A site built mostly from loops poses an awkward chemical problem: greasy side chains lie among exposed backbone groups, and a binder has to cover the former without leaving the latter short of hydrogen bonds. The target here, a bacterial protein containing an extradiol ring-cleavage dioxygenase class III enzyme subunit B domain, presents such a surface.

The target sequence is: MNAIDNNEFTRTWSSLGSGIAPRAIVSVSAHWYTEGTGVTAMDNPRTIHDFWGFPPELSEVTYAAPGDPEIAELVRDVAKPTLVQNDHEWGLDHGTWSVLKHMFPDASIPVVQLSIDATKPLSEHFALGTRLATLARDHNVLIVGSGNVVHNLSLVDWQAGNNGVAWADSFDAAARDIMLDDPSRLESLTSHPDFPRAVPTPDHFLPLAYIAGVNAELGGQVDVFNEQRTLGSLSMTGYRVAS

The starting design, a helical minibinder of 68 residues, is: LVDIDELFREHYDDFSRLARRAGLTDQQVINLMKNNMAKAPPDIQEILKNPKDAFRFFKELFQLLQLF

Predicted structure:
Amino acid sequence: MNAIDNNEFTRTWSSLGSGIAPRAIVSVSAHWYTEGTGVTAMDNPRTIHDFWGFPPELSEVTYAAPGDPEIAELVRDVAKPTLVQNDHEWGLDHGTWSVLKHMFPDASIPVVQLSIDATKPLSEHFALGTRLATLARDHNVLIVGSGNVVHNLSLVDWQAGNNGVAWADSFDAAARDIMLDDPSRLESLTSHPDFPRAVPTPDHFLPLAYIAGVNAELGGQVDVFNEQRTLGSLSMTGYRVAS
Amino acid sequence: LVDIDELFREHYDDFSRLARRAGLTDQQVINLMKNNMAKAPPDIQEILKNPKDAFRFFKELFQLLQLF
């Protein structure tokens, strides 16, 4: 319901989009998790409603941002030696459009999605992030990662509200300390005692590796926003890297 | 309070579909329902005494989890 509701998290996303006008957006979404790396290359990506049983108003949400085949080709070029395939089947999944609907409500900025290769270790995702930094530096492209640092749906506590359990708070704080100190050390979190519970599958964590990689190449300050856990076992904490 | 194993079985198609979409096994969903029922405040526990209301409550909870 984040795409429809106005709350403290969505107001922060709206604020992040205010006053910037990137040429295009490259979105790395936890919800596009593939064998091999793909990039959307169509002119008009569809809005994907990757959920079931909701009222029609959510299923009718549209984010009609254009694609950009030229940006998709540039992504493929800067990603080398990572092989990136053009994709004409995916679109804008809810990990992408739920955030971008608040950051850029007009949907006028072209968006491409880059998939997360499930077969690669964190170090390869970080490395790809460092190469994507060229897009931000030289081509006025905004890199967006959409996921959750702590994401364990099997341990959700509905009564926790906007609070975390102790291990979720601890892991989220460890991630924050690394991102504020030296994002290139992100892989060390895989040795954290709470890592298996916080990250039962890598998909929601790996978008942060891309942001850490962009920061490692560009340098600059890392800002924290929406520093919060919810439902016990989910974190909403986000990071902005200054260029 | 309702029998969670029986509730799941009676609504298998709905709960199993929601479990798969959230990346959870059937047993993980059952455990999640049991743990949250045990922690529920008195007004929610009253709702969870009726099987029809309990089904609606948990279905709505799992529908929301698809967004994360």

All structures and effects described here come from computation, and none from experiment. Each mutant carries substitutions in the binder and is compared with the working design, the best one up to that point.

What happens when Leu61, in the binder's fifth helix, changes to Lys? The substitution is predicted to boost binding greatly, and this mutant becomes the working design. Lysine rests against target Trp158 as leucine does, but binder Phe58 and Phe62 now join it, and binder Leu67 reaches target Phe51. Meanwhile, binder Arg21 loses its salt bridge to target Asp50, and binder Gln66 its backbone hydrogen bond to target His94. Better packing around the tryptophan may outweigh these polar losses.

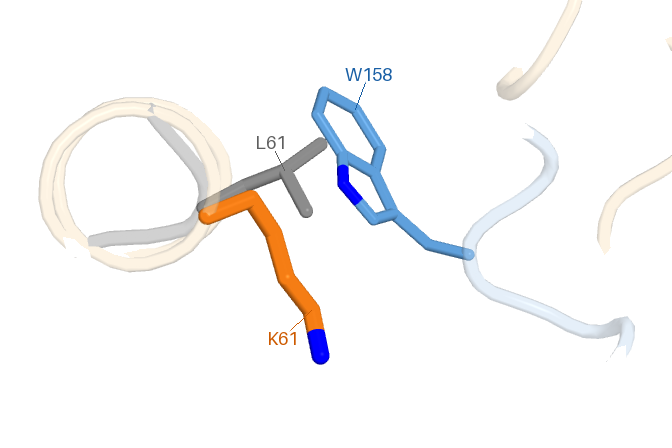
Leu61 to Lys beside target Trp158, with the old side chain in gray, the new one in orange and the target in blue. Dashes in these pictures mark polar contacts in a single prediction; the text counts only contacts that most of the models share.

How does Ala22 to Tyr fare together with Phe68 to Asn? The pair is predicted to diminish binding. In the second helix, Tyr22 leans on target Leu153, while binder Leu24 loses that contact. At the binder's tip, Asn68 gives up the packing against target Thr230 and Leu231 and a backbone hydrogen bond to His204. Losing the ring is a plausible cause, though either substitution could be responsible.

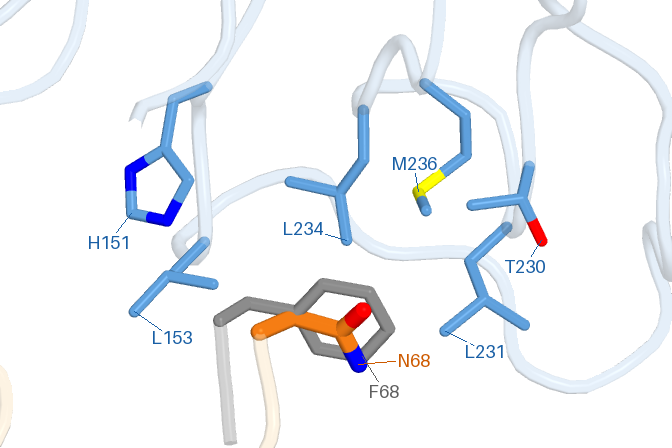
Phe68 to Asn among target His151, Leu153, Thr230, Leu231, Leu234 and Met236.

What about Leu32 to Gly, in the third helix? This is predicted to diminish binding. Leucine covers target Ser154, Leu155 and Val156, whereas glycine only grazes Ser154, and binder Phe58 and Phe62 also come away from target Trp158. Removing the side chain probably leaves a gap, and glycine may loosen the helix as well.

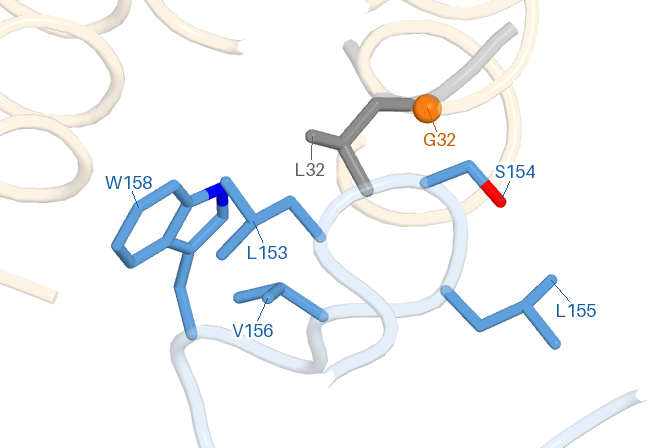
Leu32 to Gly near target Ser154, Leu155, Val156 and Trp158.

Does Lys39 to Thr, farther along that helix, make a difference? Predicted binding stays about the same, and Lys39 remains. Its salt bridge with target Asp157 disappears in the mutant, and threonine finds no lasting partner. The bridge seems to contribute little, as often happens where water competes for the charges.

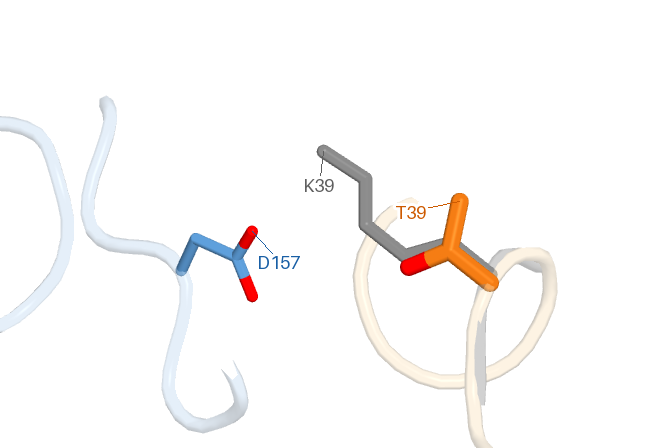
Lys39 to Thr opposite target Asp157.

What comes of combining Asn36 to Gln with Phe68 to Ile? Together they are predicted to diminish binding. In the third helix, Asn36 hydrogen-bonds to the backbone of target Val156 and Trp158, while the longer glutamine only lies against Trp158. Ile68 retains the backbone hydrogen bonds at the tip but trades target Thr230 and Leu231 for Leu153. This mutant alone cannot apportion the loss.

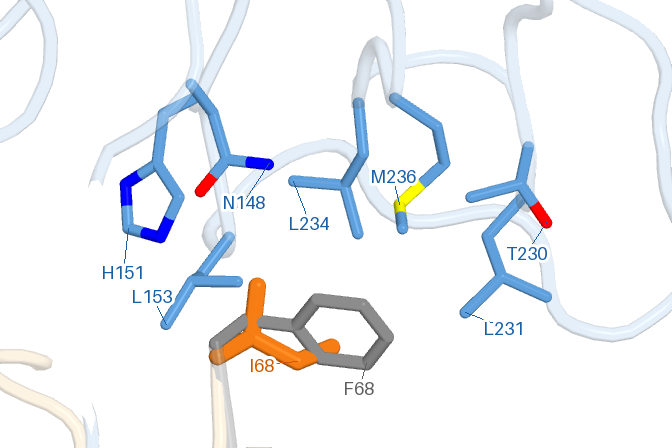
Phe68 to Ile near target His151, Leu153, Thr230, Leu231 and Leu234.

And if Ala22 changes to Leu? The substitution is predicted to boost binding, and it joins Lys61 in the working design. Alanine hardly reaches target Leu153, while leucine settles against it. Its snug hydrophobic fit is the likely benefit, even though binder Arg21 slips off target Phe51.

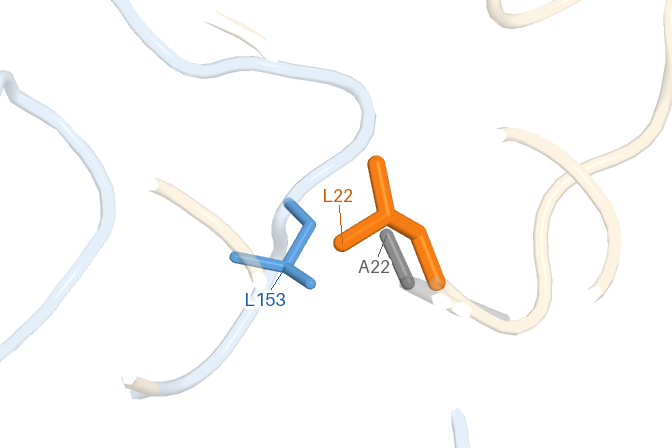
Ala22 to Leu next to target Leu153.

What do Phe62 to Leu and Leu64 to Ala do in the fifth helix? They are predicted to boost binding, so both are carried forward. Leu62 keeps the contact that phenylalanine makes with target Trp158, while Ala64 lets go of target Met1 and just brushes Phe54. These contacts do not explain the gain, and neither substitution can be credited separately.

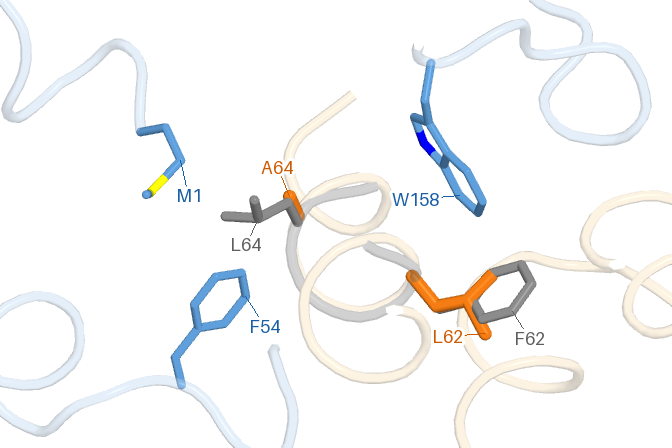
Phe62 to Leu and Leu64 to Ala with target Met1, Phe54 and Trp158.

How does the same helix take Lys61 to Met with Gln63 to Leu? This combination is predicted to diminish binding. Met61 stays on target Trp158, and Leu63 spreads over target Trp52, Gly53 and Phe54 but cannot make glutamine's hydrogen bond to the Gly53 backbone. Around Trp158, binder Phe57 and Ala64 gain packing while Leu32 and Asn36 lose it. Either the missing bond or this rearrangement could be the cost.

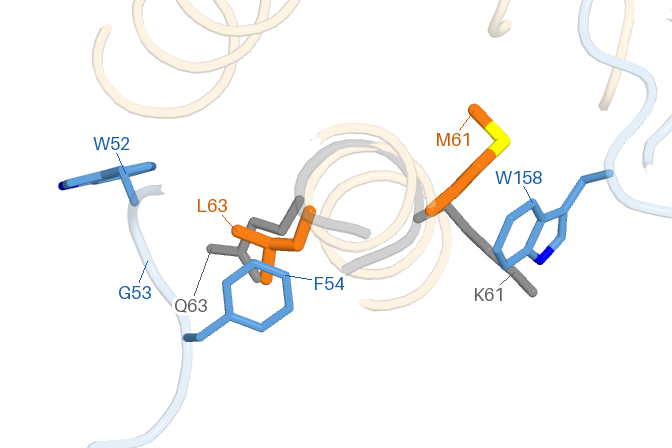
Gln63 to Leu and Lys61 to Met with target Trp52, Gly53, Phe54 and Trp158.

What if Leu32 changes to Lys? That is predicted to diminish binding sharply. Lysine forms hydrogen bonds to the backbone of target Leu153, Ser154 and Val156, but leucine's packing against Val156 is gone, as is the hydrogen bond from binder Asn36 to that residue. The new bonds may not repay the cost of partly burying a charge. Taken with the glycine mutant, this suggests that the position needs nonpolar bulk.

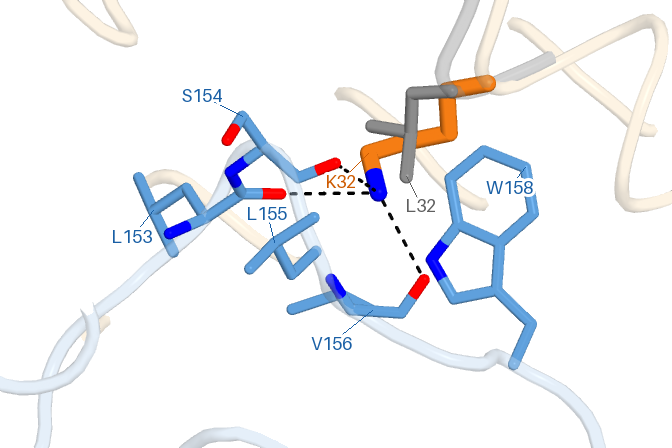
Leu32 to Lys beside target Leu153, Ser154, Leu155, Val156 and Trp158.

Where does Gln28 to Glu, in the third helix, lead? Binding is predicted to change little, and the working design keeps glutamine. The two side chains have similar shapes and both sit against target Ser154, a contact that appears indifferent to the added charge.

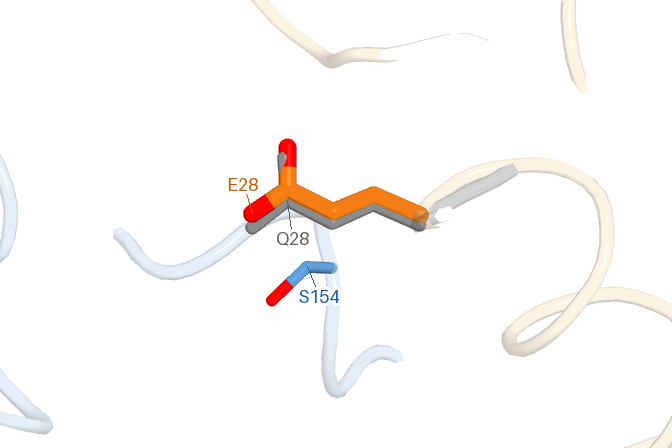
Gln28 to Glu alongside target Ser154.

What is the effect of Arg21 to His, in the second helix? Predicted binding holds roughly level, so arginine stays. Histidine maintains the contact with target Trp52 and adds Phe51, which binder Leu67 releases. Arginine already lacks its salt bridge in the working design, which may be why its charge is dispensable.

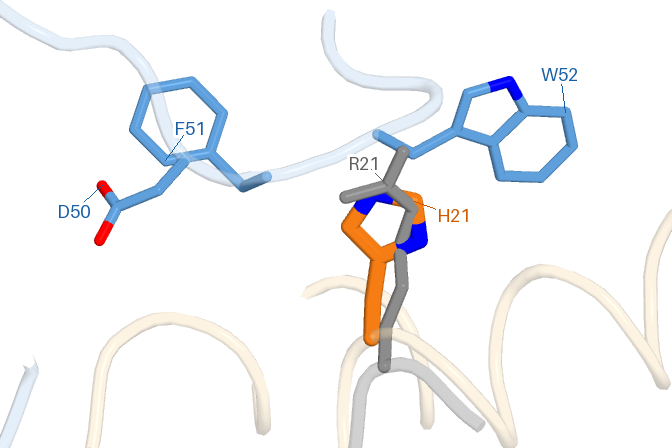
Arg21 to His near target Asp50, Phe51 and Trp52.

How does Ile44 to Val, in the fourth helix, turn out? It is predicted to leave binding much as it is, and it is not adopted. Either side chain only skims target Gln159, so trimming a carbon probably takes little from the interface.

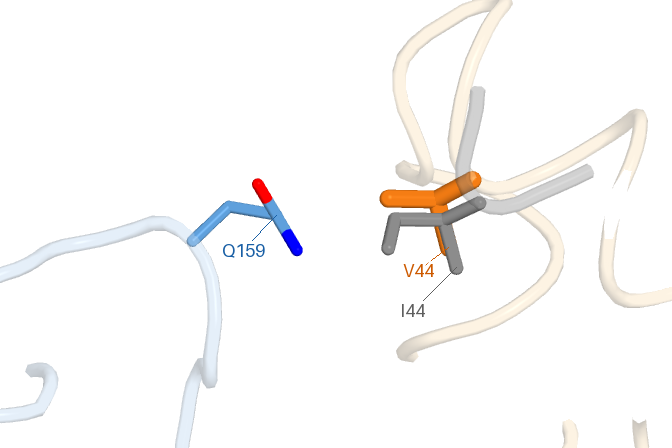
Ile44 to Val with target Gln159.

How does the binder's tip respond to Phe68 to Tyr? The prediction is for about the same binding, and phenylalanine is retained. Tyrosine preserves the packing against target Thr230, Leu231 and Leu234, adding contact with Met236 and a backbone hydrogen bond to His151. The shared aromatic ring seems to supply what matters.

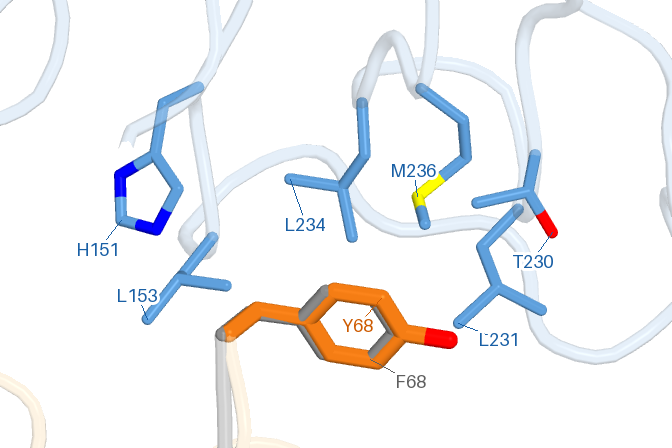
Phe68 to Tyr among target His151, Thr230, Leu231, Leu234 and Met236.

What follows from Asn36 to Phe? The substitution is predicted to diminish binding. The ring lies against target Trp158 and Gln159 but cannot reproduce asparagine's hydrogen bonds to the backbone of Val156 and Trp158, and binder Pro41 parts from target Gln159. Extra nonpolar surface appears to be a poor exchange for those bonds.

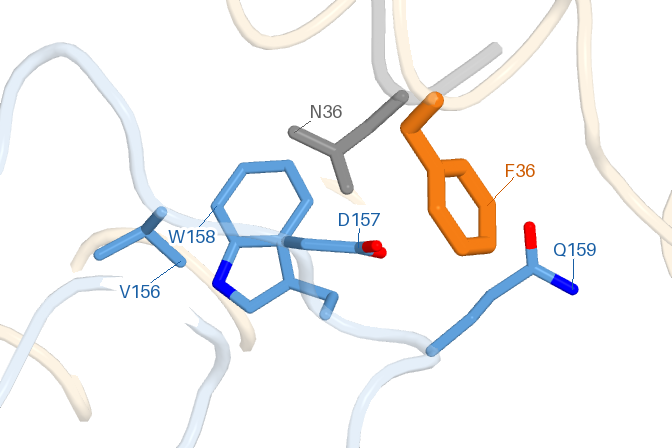
Asn36 to Phe facing target Val156, Asp157, Trp158 and Gln159.

What does Lys59 to Met do in the fifth helix? Predicted binding is essentially unchanged, and lysine stays. Both side chains rest on target Trp52, suggesting that the carbon chain matters more than the charge.

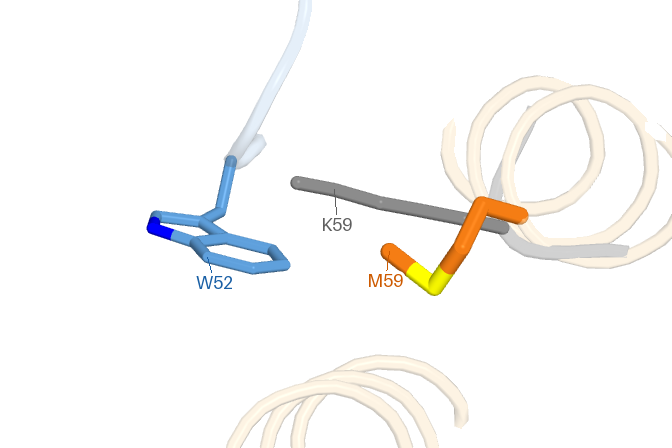
Lys59 to Met against target Trp52.

And what of Asn36 to Gln on its own? It is predicted to diminish binding, so asparagine remains in the working design. Glutamine still touches target Trp158 and forms a hydrogen bond to Gln159, but the bonds to the Val156 and Trp158 backbone are lost. The amide seems to need just the reach that asparagine gives it, and this substitution may also account for some of the loss seen when it is paired with Phe68 to Ile.

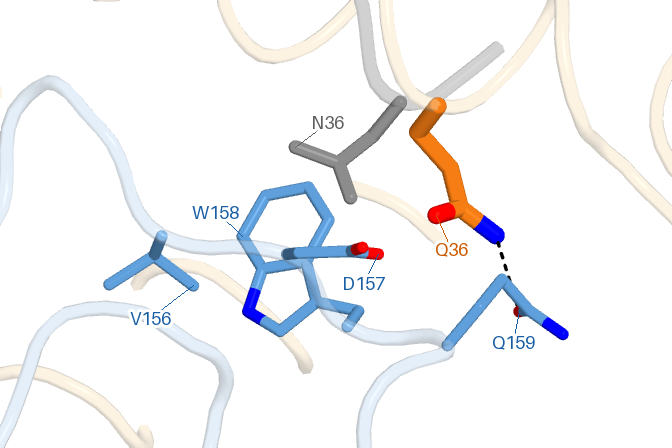
Asn36 to Gln facing target Val156, Asp157, Trp158 and Gln159.

The best design overall carries Ala22 to Leu, Leu61 to Lys, Phe62 to Leu and Leu64 to Ala, which together are predicted to boost binding greatly over the start.

Its sequence is: LVDIDELFREHYDDFSRLARRLGLTDQQVINLMKNNMAKAPPDIQEILKNPKDAFRFFKEKLQALQLF

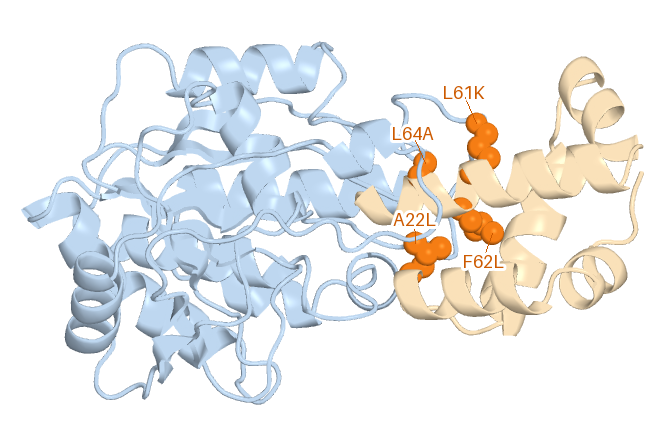
The whole final complex, with the target in pale blue, the binder in pale orange and the side chains that differ from the start as orange spheres.

The predictions favor a binder that holds the target loop from Leu153 to Trp158 with both nonpolar packing and well-placed hydrogen bonds. On the binder, that means leucine at 22 and 32, a short amide at 36 to meet the loop's backbone, and Lys61 beside the target tryptophan, with Leu62 and Ala64 favored as a pair. An aromatic ring at binder position 68, either Phe or Tyr, appears to suit target Thr230, Leu231 and Leu234, and binder Gln63 seems worth keeping for its bond to target Gly53, though the losses at both positions come from paired substitutions.

Binder positions 21, 28, 39, 44 and 59 tolerate the substitutions tried. What the predictions disfavor is glycine or lysine at 32, and a longer or aromatic side chain at 36 that gives up asparagine's hydrogen bonds to the target backbone.